Researcher: How does a small protein grip a surface that mixes greasy side chains with charged ones? It has to cover the first kind without stranding the second away from water. The target is bacterial 2-amino-4-hydroxy-6-hydroxymethyldihydropteridine pyrophosphokinase, an enzyme of folate synthesis, and the binder is a 65-residue helical minibinder.

Target sequence: MKAYIGLGSNLGDRAGNLLLAVRGLMEAGLHVSRLSAIYETSPVGVSDQSPYLNMVAEIEISTITPSQILARMVRIEYLLGRRHKFLGTPRTADLDLLFYGDTKIDTEFLQVPHRNLHNRRFVLVPLCELSPHFIHPVEKKTVRDMLEQLDDNSMVERWDPNTNVDIDGTSDAPSPQSFSKSSNN

Starting binder: MKIDKEFKEFLEEFAREFVPPMKEDNLTDEELEEVLREIFSDISKAFNDKDIKFVLELLEELAEE

This is the structural model for those sequences.
Amino acid sequence: MKAYIGLGSNLGDRAGNLLLAVRGLMEAGLHVSRLSAIYETSPVGVSDQSPYLNMVAEIEISTITPSQILARMVRIEYLLGRRHKFLGTPRTADLDLLFYGDTKIDTEFLQVPHRNLHNRRFVLVPLCELSPHFIHPVEKKTVRDMLEQLDDNSMVERWDPNTNVDIDGTSDAPSPQSFSKSSNN
Amino acid sequence: MKIDKEFKEFLEEFAREFVPPMKEDNLTDEELEEVLREIFSDISKAFNDKDIKFVLELLEELAEE
Repeated sequence: MKAYIGLGSNLGDRAGNLLLAVRGLMEAGLHVSRLSAIYETSPVGVSDQSPYLNMVAEIEISTITPSQILARMVRIEYLLGRRHKFLGTPRTADLDLLFYGDTKIDTEFLQVPHRNLHNRRFVLVPLCELSPHFIHPVEKKTVRDMLEQLDDNSMVERWDPNTNVDIDGTSDAPSPQSFSKSSNN
Repeated sequence: MKIDKEFKEFLEEFAREFVPPMKEDNLTDEELEEVLREIFSDISKAFNDKDIKFVLELLEELAEE
């Protein structure tokens, strides 16, 4: 059974934060089977917000529950933000549980499928890259159909460190992203 | 009706998964309480002081195991 986790960062080394979050998922014992490309996205209606980098991770599920996944994701977010905890800074990465197979849970403390994913291009674009035919258990539409029918004009562009003037990681060693997504010869 | 029971089962499962690794990270009880208040505010604005006290009492029971 498959679960999908959305990852986003708009603070500091955004791509580095996403990779650390993916590493955190693996170290937390979650089986990460696939990763989408990283996309740069702009928030709609907020002029002073920095652009996000967004991606989606596919997880193989056997016995872990949605509540247990949530607890692990929240701990990862806390650990990634720990260096700034005494400064009251925002989280360096956001992790959201998008799908847990075809399970439906809609309570005050746990929502899967994620309540807003079907209205967000920055979620649907990377999710459609991985699983265009996956069916939303509430909307009864494929990911591709939801993306094509979406009336959201927000900018969602594939982010590629090999084409950027500034290498992600701010001039450190070669960016790991260039190894994951530069596939054409 | 199972609203209170379902919520308590969620909090117990969450606490059992979350708290032991955080104590291994050497957080004090005060730091752990502050972290839990921040996390529950992020998860749901419906969480309140009663919910936090329930989780903290559960943590004490788990620590005595």

Modeller: None of these binders has been made or assayed, so every structure and binding effect is a prediction. The site spans a target helix carrying L70, V74, R75 and Y78, and loops carrying R91, E108 and F109. The target residues we discuss are numbered 65 or higher, and the binder's are all lower. Each round modifies the parent, the best design so far.

Researcher: What does I3->H do, near the start of the binder's first helix?

Modeller: The design is predicted to bind much more tightly, and becomes the parent. Neither isoleucine nor histidine has a steady target contact here, so the effect may be indirect. Nearby, M1 meets the target's F109 and K2 gains a backbone hydrogen bond to E108. F10 also reaches V74, while F18 loses R75 and I43 loses V74.

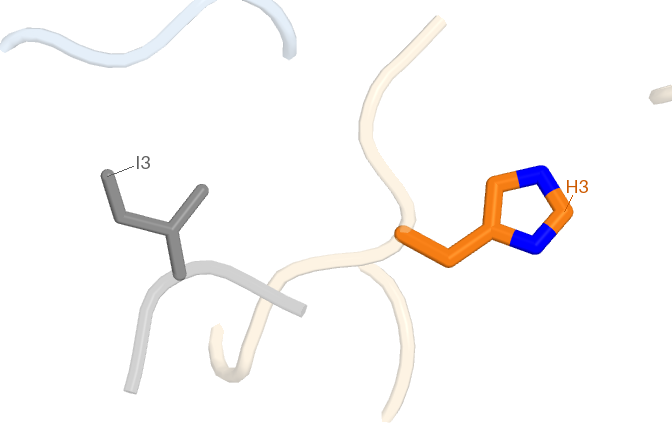
I3->H, with the old binder laid onto the new pose, the old side chain gray and the new one orange; target residues, blue in these close-ups, are too distant to appear. Throughout, dashed lines are the polar contacts of just the one model drawn; the description keeps to bonds found in a majority of the models.

Researcher: What about F10->P + P21->Q, both in the first helix?

Modeller: The modelled interaction gets far weaker, and the pose shifts. F10 lies against the target's L70, A71, V74 and F109, whereas proline keeps only F109. Position 21 trades Y78 for R75. Losing a broad hydrophobic contact and putting proline inside a helix are plausible causes, though the two substitutions aren't separated.

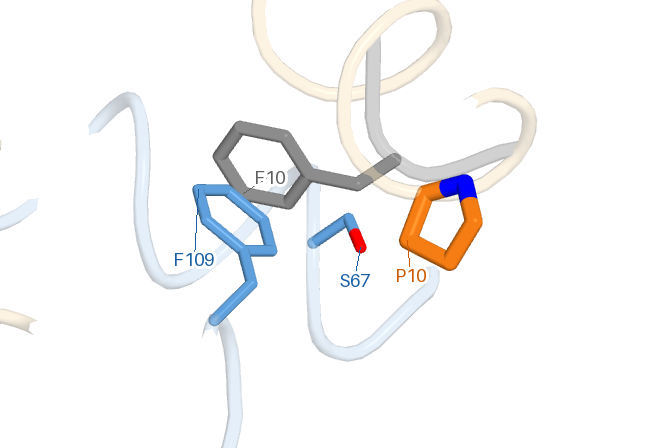
F10->P with the target's S67 and F109, the old binder laid onto the new pose.

Researcher: And M22->Y, further along that helix?

Modeller: It is predicted to bind more weakly. Neither side chain steadily touches the target in this comparison. The binder's M1 and K2 lose their contacts with the target loop, while E17 gains a salt bridge to R72. The larger ring may disturb how the binder settles, but the contacts give no direct explanation.

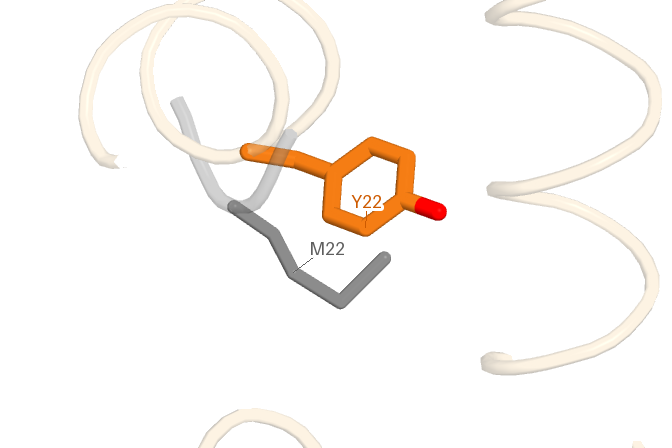
M22->Y, with no target residue near enough to draw.

Researcher: How does E6->N + E38->F fare?

Modeller: Predicted binding is much weaker, and no reliable pose emerges. In the parent, E6 makes a backbone hydrogen bond to the target's S67 and rests against I105 and L110. E38, in the second helix, has no steady contact. Without a trustworthy structure, I can't say what replaces those contacts or which substitution does the damage.

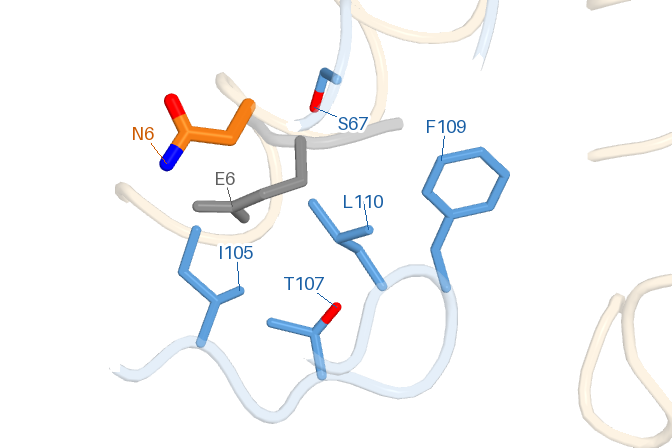
E6->N beside the target's S67, I105, T107, F109 and L110, the variant laid onto the earlier design's pose.

Researcher: Suppose the second helix gets I39->Q alone.

Modeller: The modelled interaction weakens sharply. Glutamine still touches the target's V74, as isoleucine does, but brings a polar amide to a side chain that cannot hydrogen-bond with it. That mismatch is a likely cost. Farther off, K2 loses its bond to E108, and E6 leaves I105 and L110.

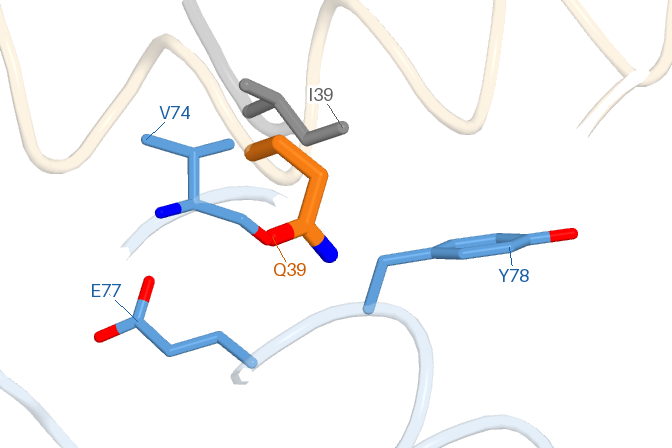
I39->Q with the target's V74, E77 and Y78.

Researcher: What happens with F7->K + E17->Q in the first helix?

Modeller: This pair is predicted to bind more tightly, and is carried forward with H3 as the new parent. Lysine keeps phenylalanine's contact with the target's F109, presumably through its hydrocarbon stem. Q17 retains contact with R72 and R75 and the backbone hydrogen bond to R75, but gives up the salt bridge to R75.

Elsewhere P21 gains R75, I39 gains Y78 and I43 gains V74, while M1 and K2 leave the loop and F10 leaves V74. A better overall fit may outweigh the lost charge pair, but neither substitution can take the credit alone.

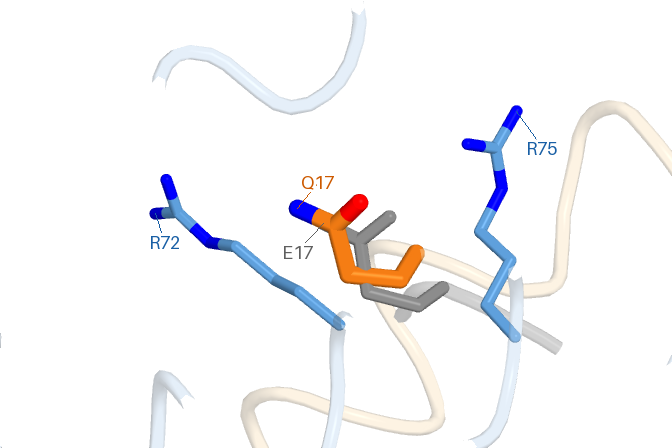
E17->Q with the target's R72 and R75.

Researcher: What comes of F14->L + F18->K, on the same helix?

Modeller: Binding is predicted to be far weaker, with a different pose. L14 keeps the target's V74 and adds A71, but K18 has no steady contact where F18 meets Y78. Losing that aromatic pairing may matter, although the smaller residue at 14 could contribute.

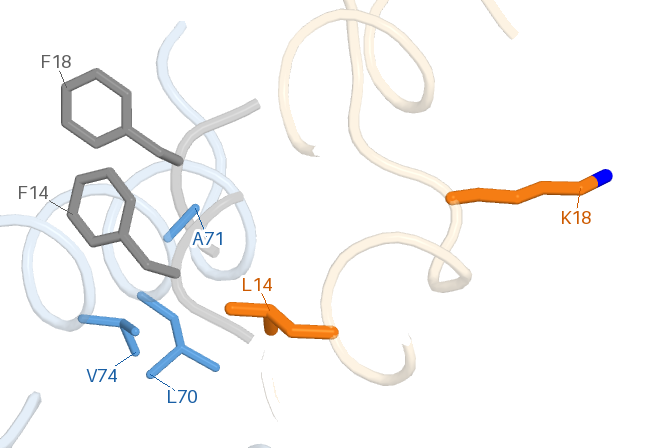
F14->L + F18->K with the target's L70, A71 and V74, the old binder laid onto the new pose.

Researcher: And F18->N + P21->V?

Modeller: The modelled interaction gets much weaker. Position 18 moves from the target's Y78 to R75. Valine keeps proline's contacts with Y78 and L79 but loses R75. Both pairs that make position 18 polar lose its Y78 contact, which suggests that the ring is valuable without isolating its effect.

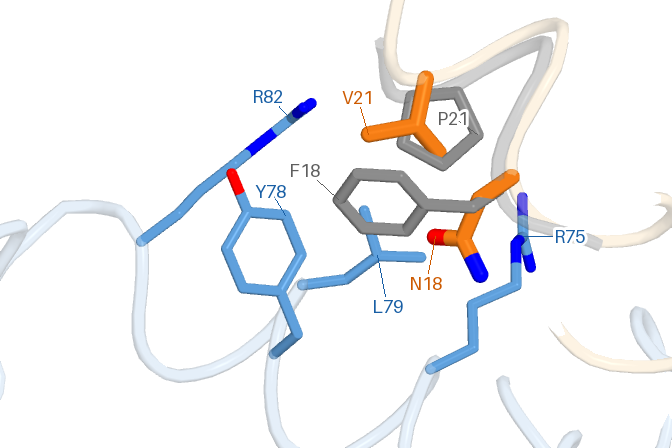
F18->N + P21->V with the target's R75, Y78, L79 and R82.

Researcher: What does F14->M do by itself?

Modeller: Predicted binding is essentially unchanged, so the parent stays. Methionine keeps the target's V74 and adds A71, while F18 also reaches V74 and Q17 adds a hydrogen bond to R75. A flexible hydrophobic chain apparently can stand in for this ring.

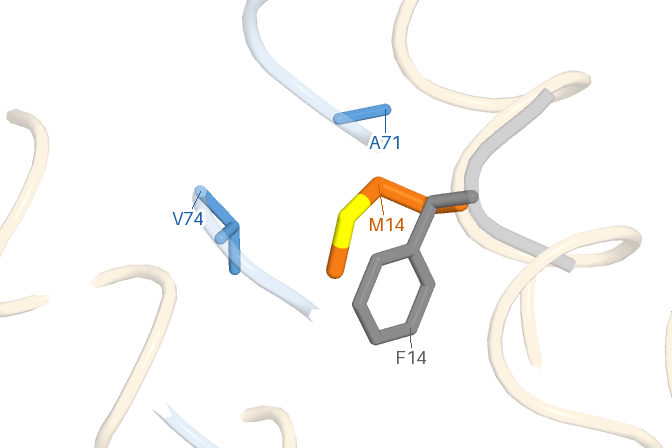
F14->M with the target's A71 and V74.

Researcher: What about F54->K, in the binder's third helix?

Modeller: That design is predicted to bind more weakly. Neither residue has a steady target contact, and the new contacts elsewhere, F18 with R75 and M22 with Y78, don't explain a loss. F54 may help hold the binder's helices together, a job that suits a charged side chain poorly.

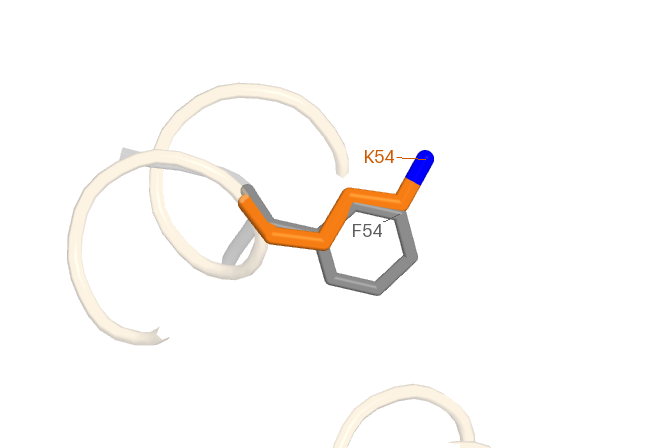
F54->K, with no target residue close enough to show.

Researcher: How about F14->I + F47->M, the latter in the loop after the second helix?

Modeller: The modelled interaction gets weaker. I14 touches the target's A71 and V74, and M47 preserves the contact with F109. Around them, P21 loses R75, I43 loses V74, and I39 swaps Y78 for V74. Methionine reaches the same residues from position 14 without a penalty, so isoleucine's branched shape or the lost ring at 47 may be responsible.

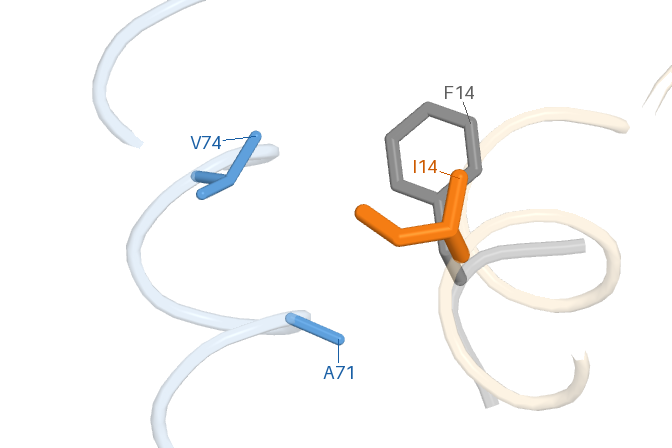
F14->I with the target's A71 and V74.

Researcher: What is the effect of E9->V + S44->Y?

Modeller: It is predicted to bind far more weakly. E9, in the first helix, hydrogen-bonds to the target's T65 and also touches S67 and Q68; valine retains only S67. In the binder's loop, tyrosine reaches L70, V74 and F109 but loses serine's hydrogen bond to the E108 backbone. The salt bridge from D42 to R91 goes too. Extra hydrophobic contact seems not to repay these polar losses.

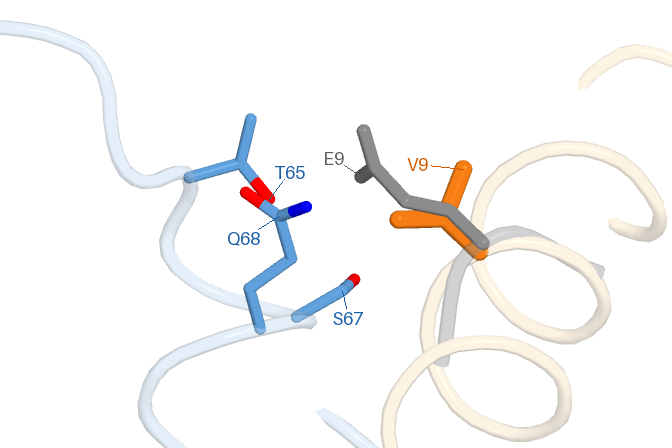
E9->V with the target's T65, S67 and Q68.

Researcher: And E31->P, in the second helix?

Modeller: There is a large drop in predicted binding. Position 31 has no steady target contact either way, yet P21 loses Y78 and L79, and D25 loses its hydrogen bond to Y78. Proline lacks the backbone NH that a helix uses, so it may distort the frame that positions those residues.

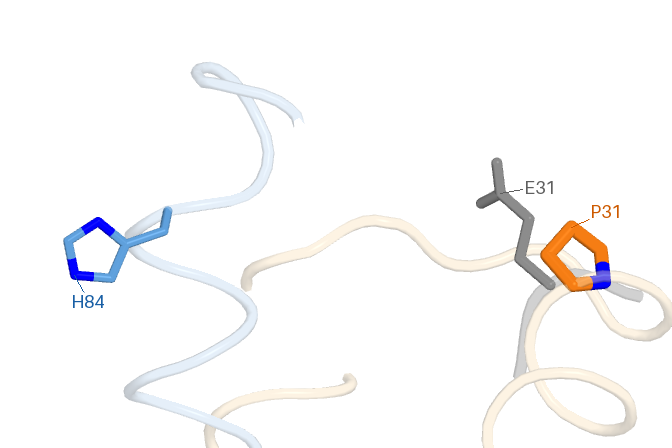
E31->P with the target's H84.

Researcher: Does the charge reversal K5->E matter?

Modeller: The modelled interaction stays about the same. This first-helix position has no steady target contact with either charge, and probably faces solvent.

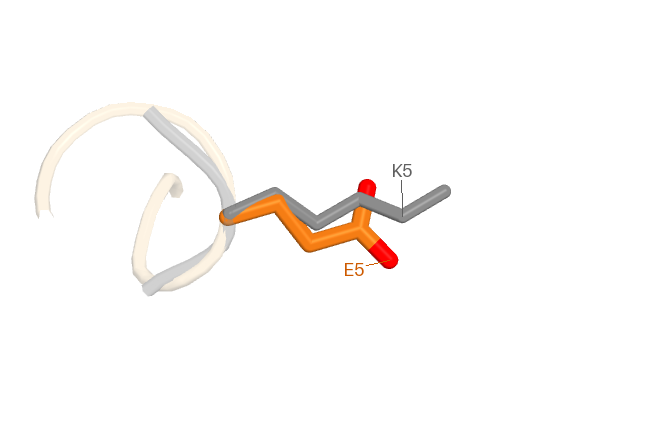
K5->E, with no target residue within drawing range.

Researcher: What about A46->E, in the binder's loop?

Modeller: No real change in binding is predicted. Glutamate keeps alanine's contact with the target's E108 and adds F109, including a hydrogen bond to its backbone. However, it puts negative charge close to E108, and S44 loses its bond to that residue's backbone. The gains and costs may cancel.

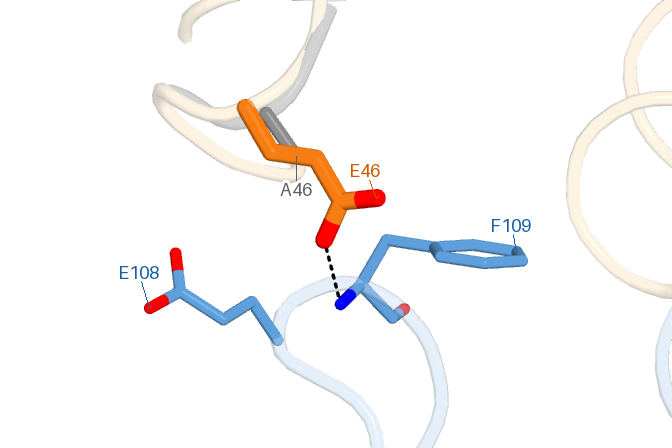
A46->E with the target's E108 and F109.

Researcher: And lengthening a first-helix side chain with D25->E?

Modeller: Predicted binding holds level. Glutamate preserves the hydrogen bond to the target's Y78, lies against it and reaches R82 for a salt bridge, while P21 loses Y78. A salt bridge near solvent may bring little, since water already stabilizes both charges.

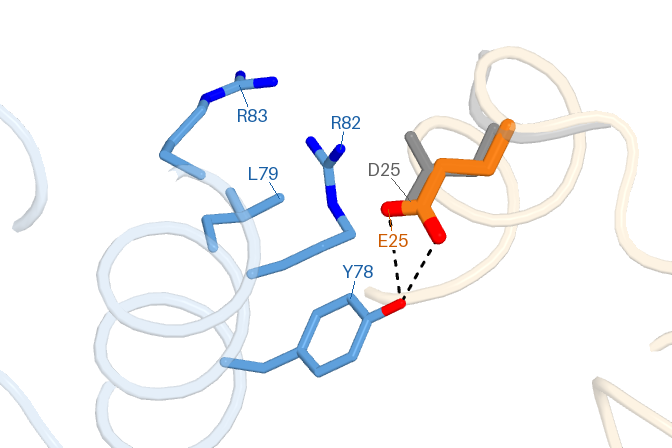
D25->E with the target's Y78, L79, R82 and R83.

Researcher: How does H3->E + I39->L compare?

Modeller: It is predicted to bind about as tightly as the parent, which is kept. In this parent H3 touches the target's T107; glutamate adds E108 and F109, at the price of neighbouring negative charges. Leucine keeps Y78 and adds V74. That fits a preference for hydrocarbon at 39, though the two effects could offset each other.

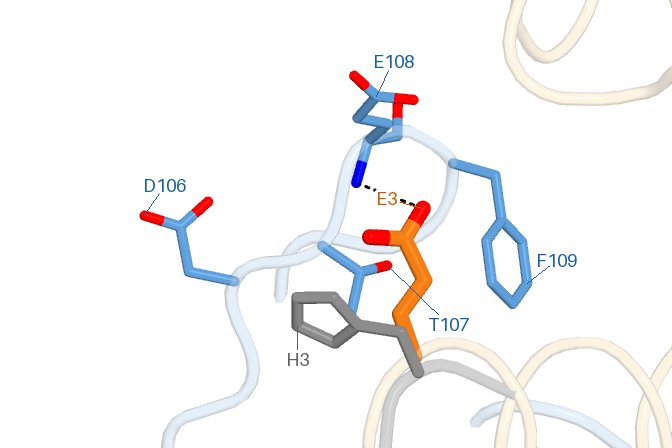
H3->E with the target's D106, T107, E108 and F109.

Researcher: What does Q17->L + E38->K do?

Modeller: The modelled interaction is much the same. L17 touches the target's A71 and R72 and keeps the backbone hydrogen bond to R75, which needs no polar side chain. E38 only grazes F86, and lysine has no steady contact. D25 gains a salt bridge to K85, with no net benefit apparent.

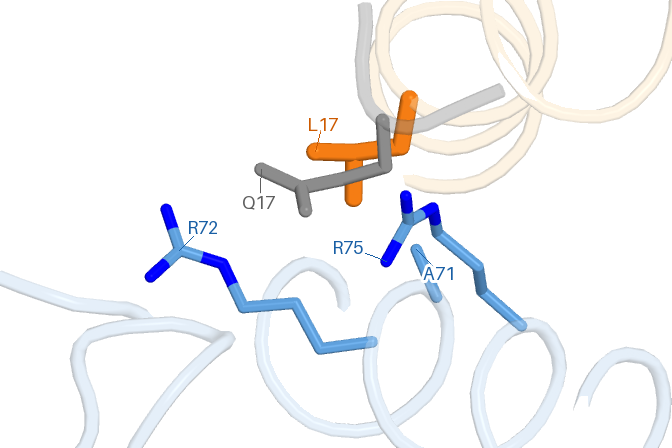
Q17->L with the target's A71, R72 and R75.

Researcher: Which design comes out best overall?

Modeller: The one carrying I3->H + F7->K + E17->Q. It is predicted to bind much more tightly than the starting binder, and its modelled interface is a confident one.

Final binder: MKHDKEKKEFLEEFARQFVPPMKEDNLTDEELEEVLREIFSDISKAFNDKDIKFVLELLEELAEE

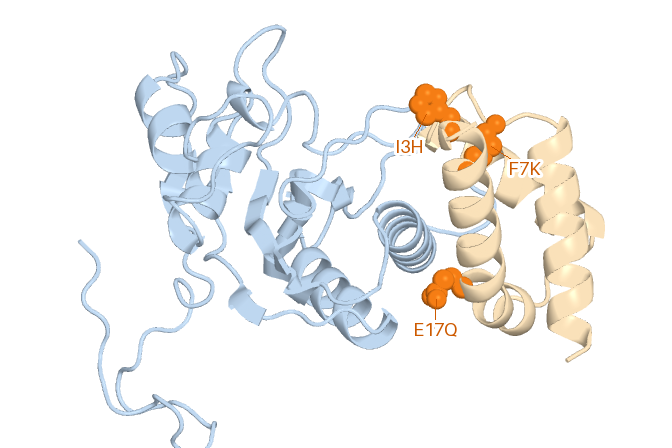
The final complex, with the target pale blue, the binder pale orange and side chains that differ from the start as orange spheres.

Researcher: So what does this target want from a binder?

Modeller: The predictions favor hydrophobic cover along the target's helix and over F109. The binder's F10 meets L70, A71 and F109; F14 and I43 meet V74; F18, P21, V35 and I39 gather around Y78; and F47 adds to the cover on F109. Methionine serves at 14, and leucine appears acceptable at 39.

Around that centre they favor polar partners: the binder's E9 for T65, E13 for R72, D25 for Y78, D42 for R91 and a small S44 for the E108 backbone. Histidine is preferred to isoleucine at 3, and lysine at 7 with glutamine at 17 is favored as a pair. Position 17 doesn't appear to need a charge, and added salt bridges bring no automatic gain.

They argue against glutamine at 39, new prolines in the helices, tyrosine at 22 and lysine at 54. On the less certain evidence of paired substitutions, they also disfavor polar residues at 18 and trading the hydrogen bonds at 9 and 44 for hydrophobic contact.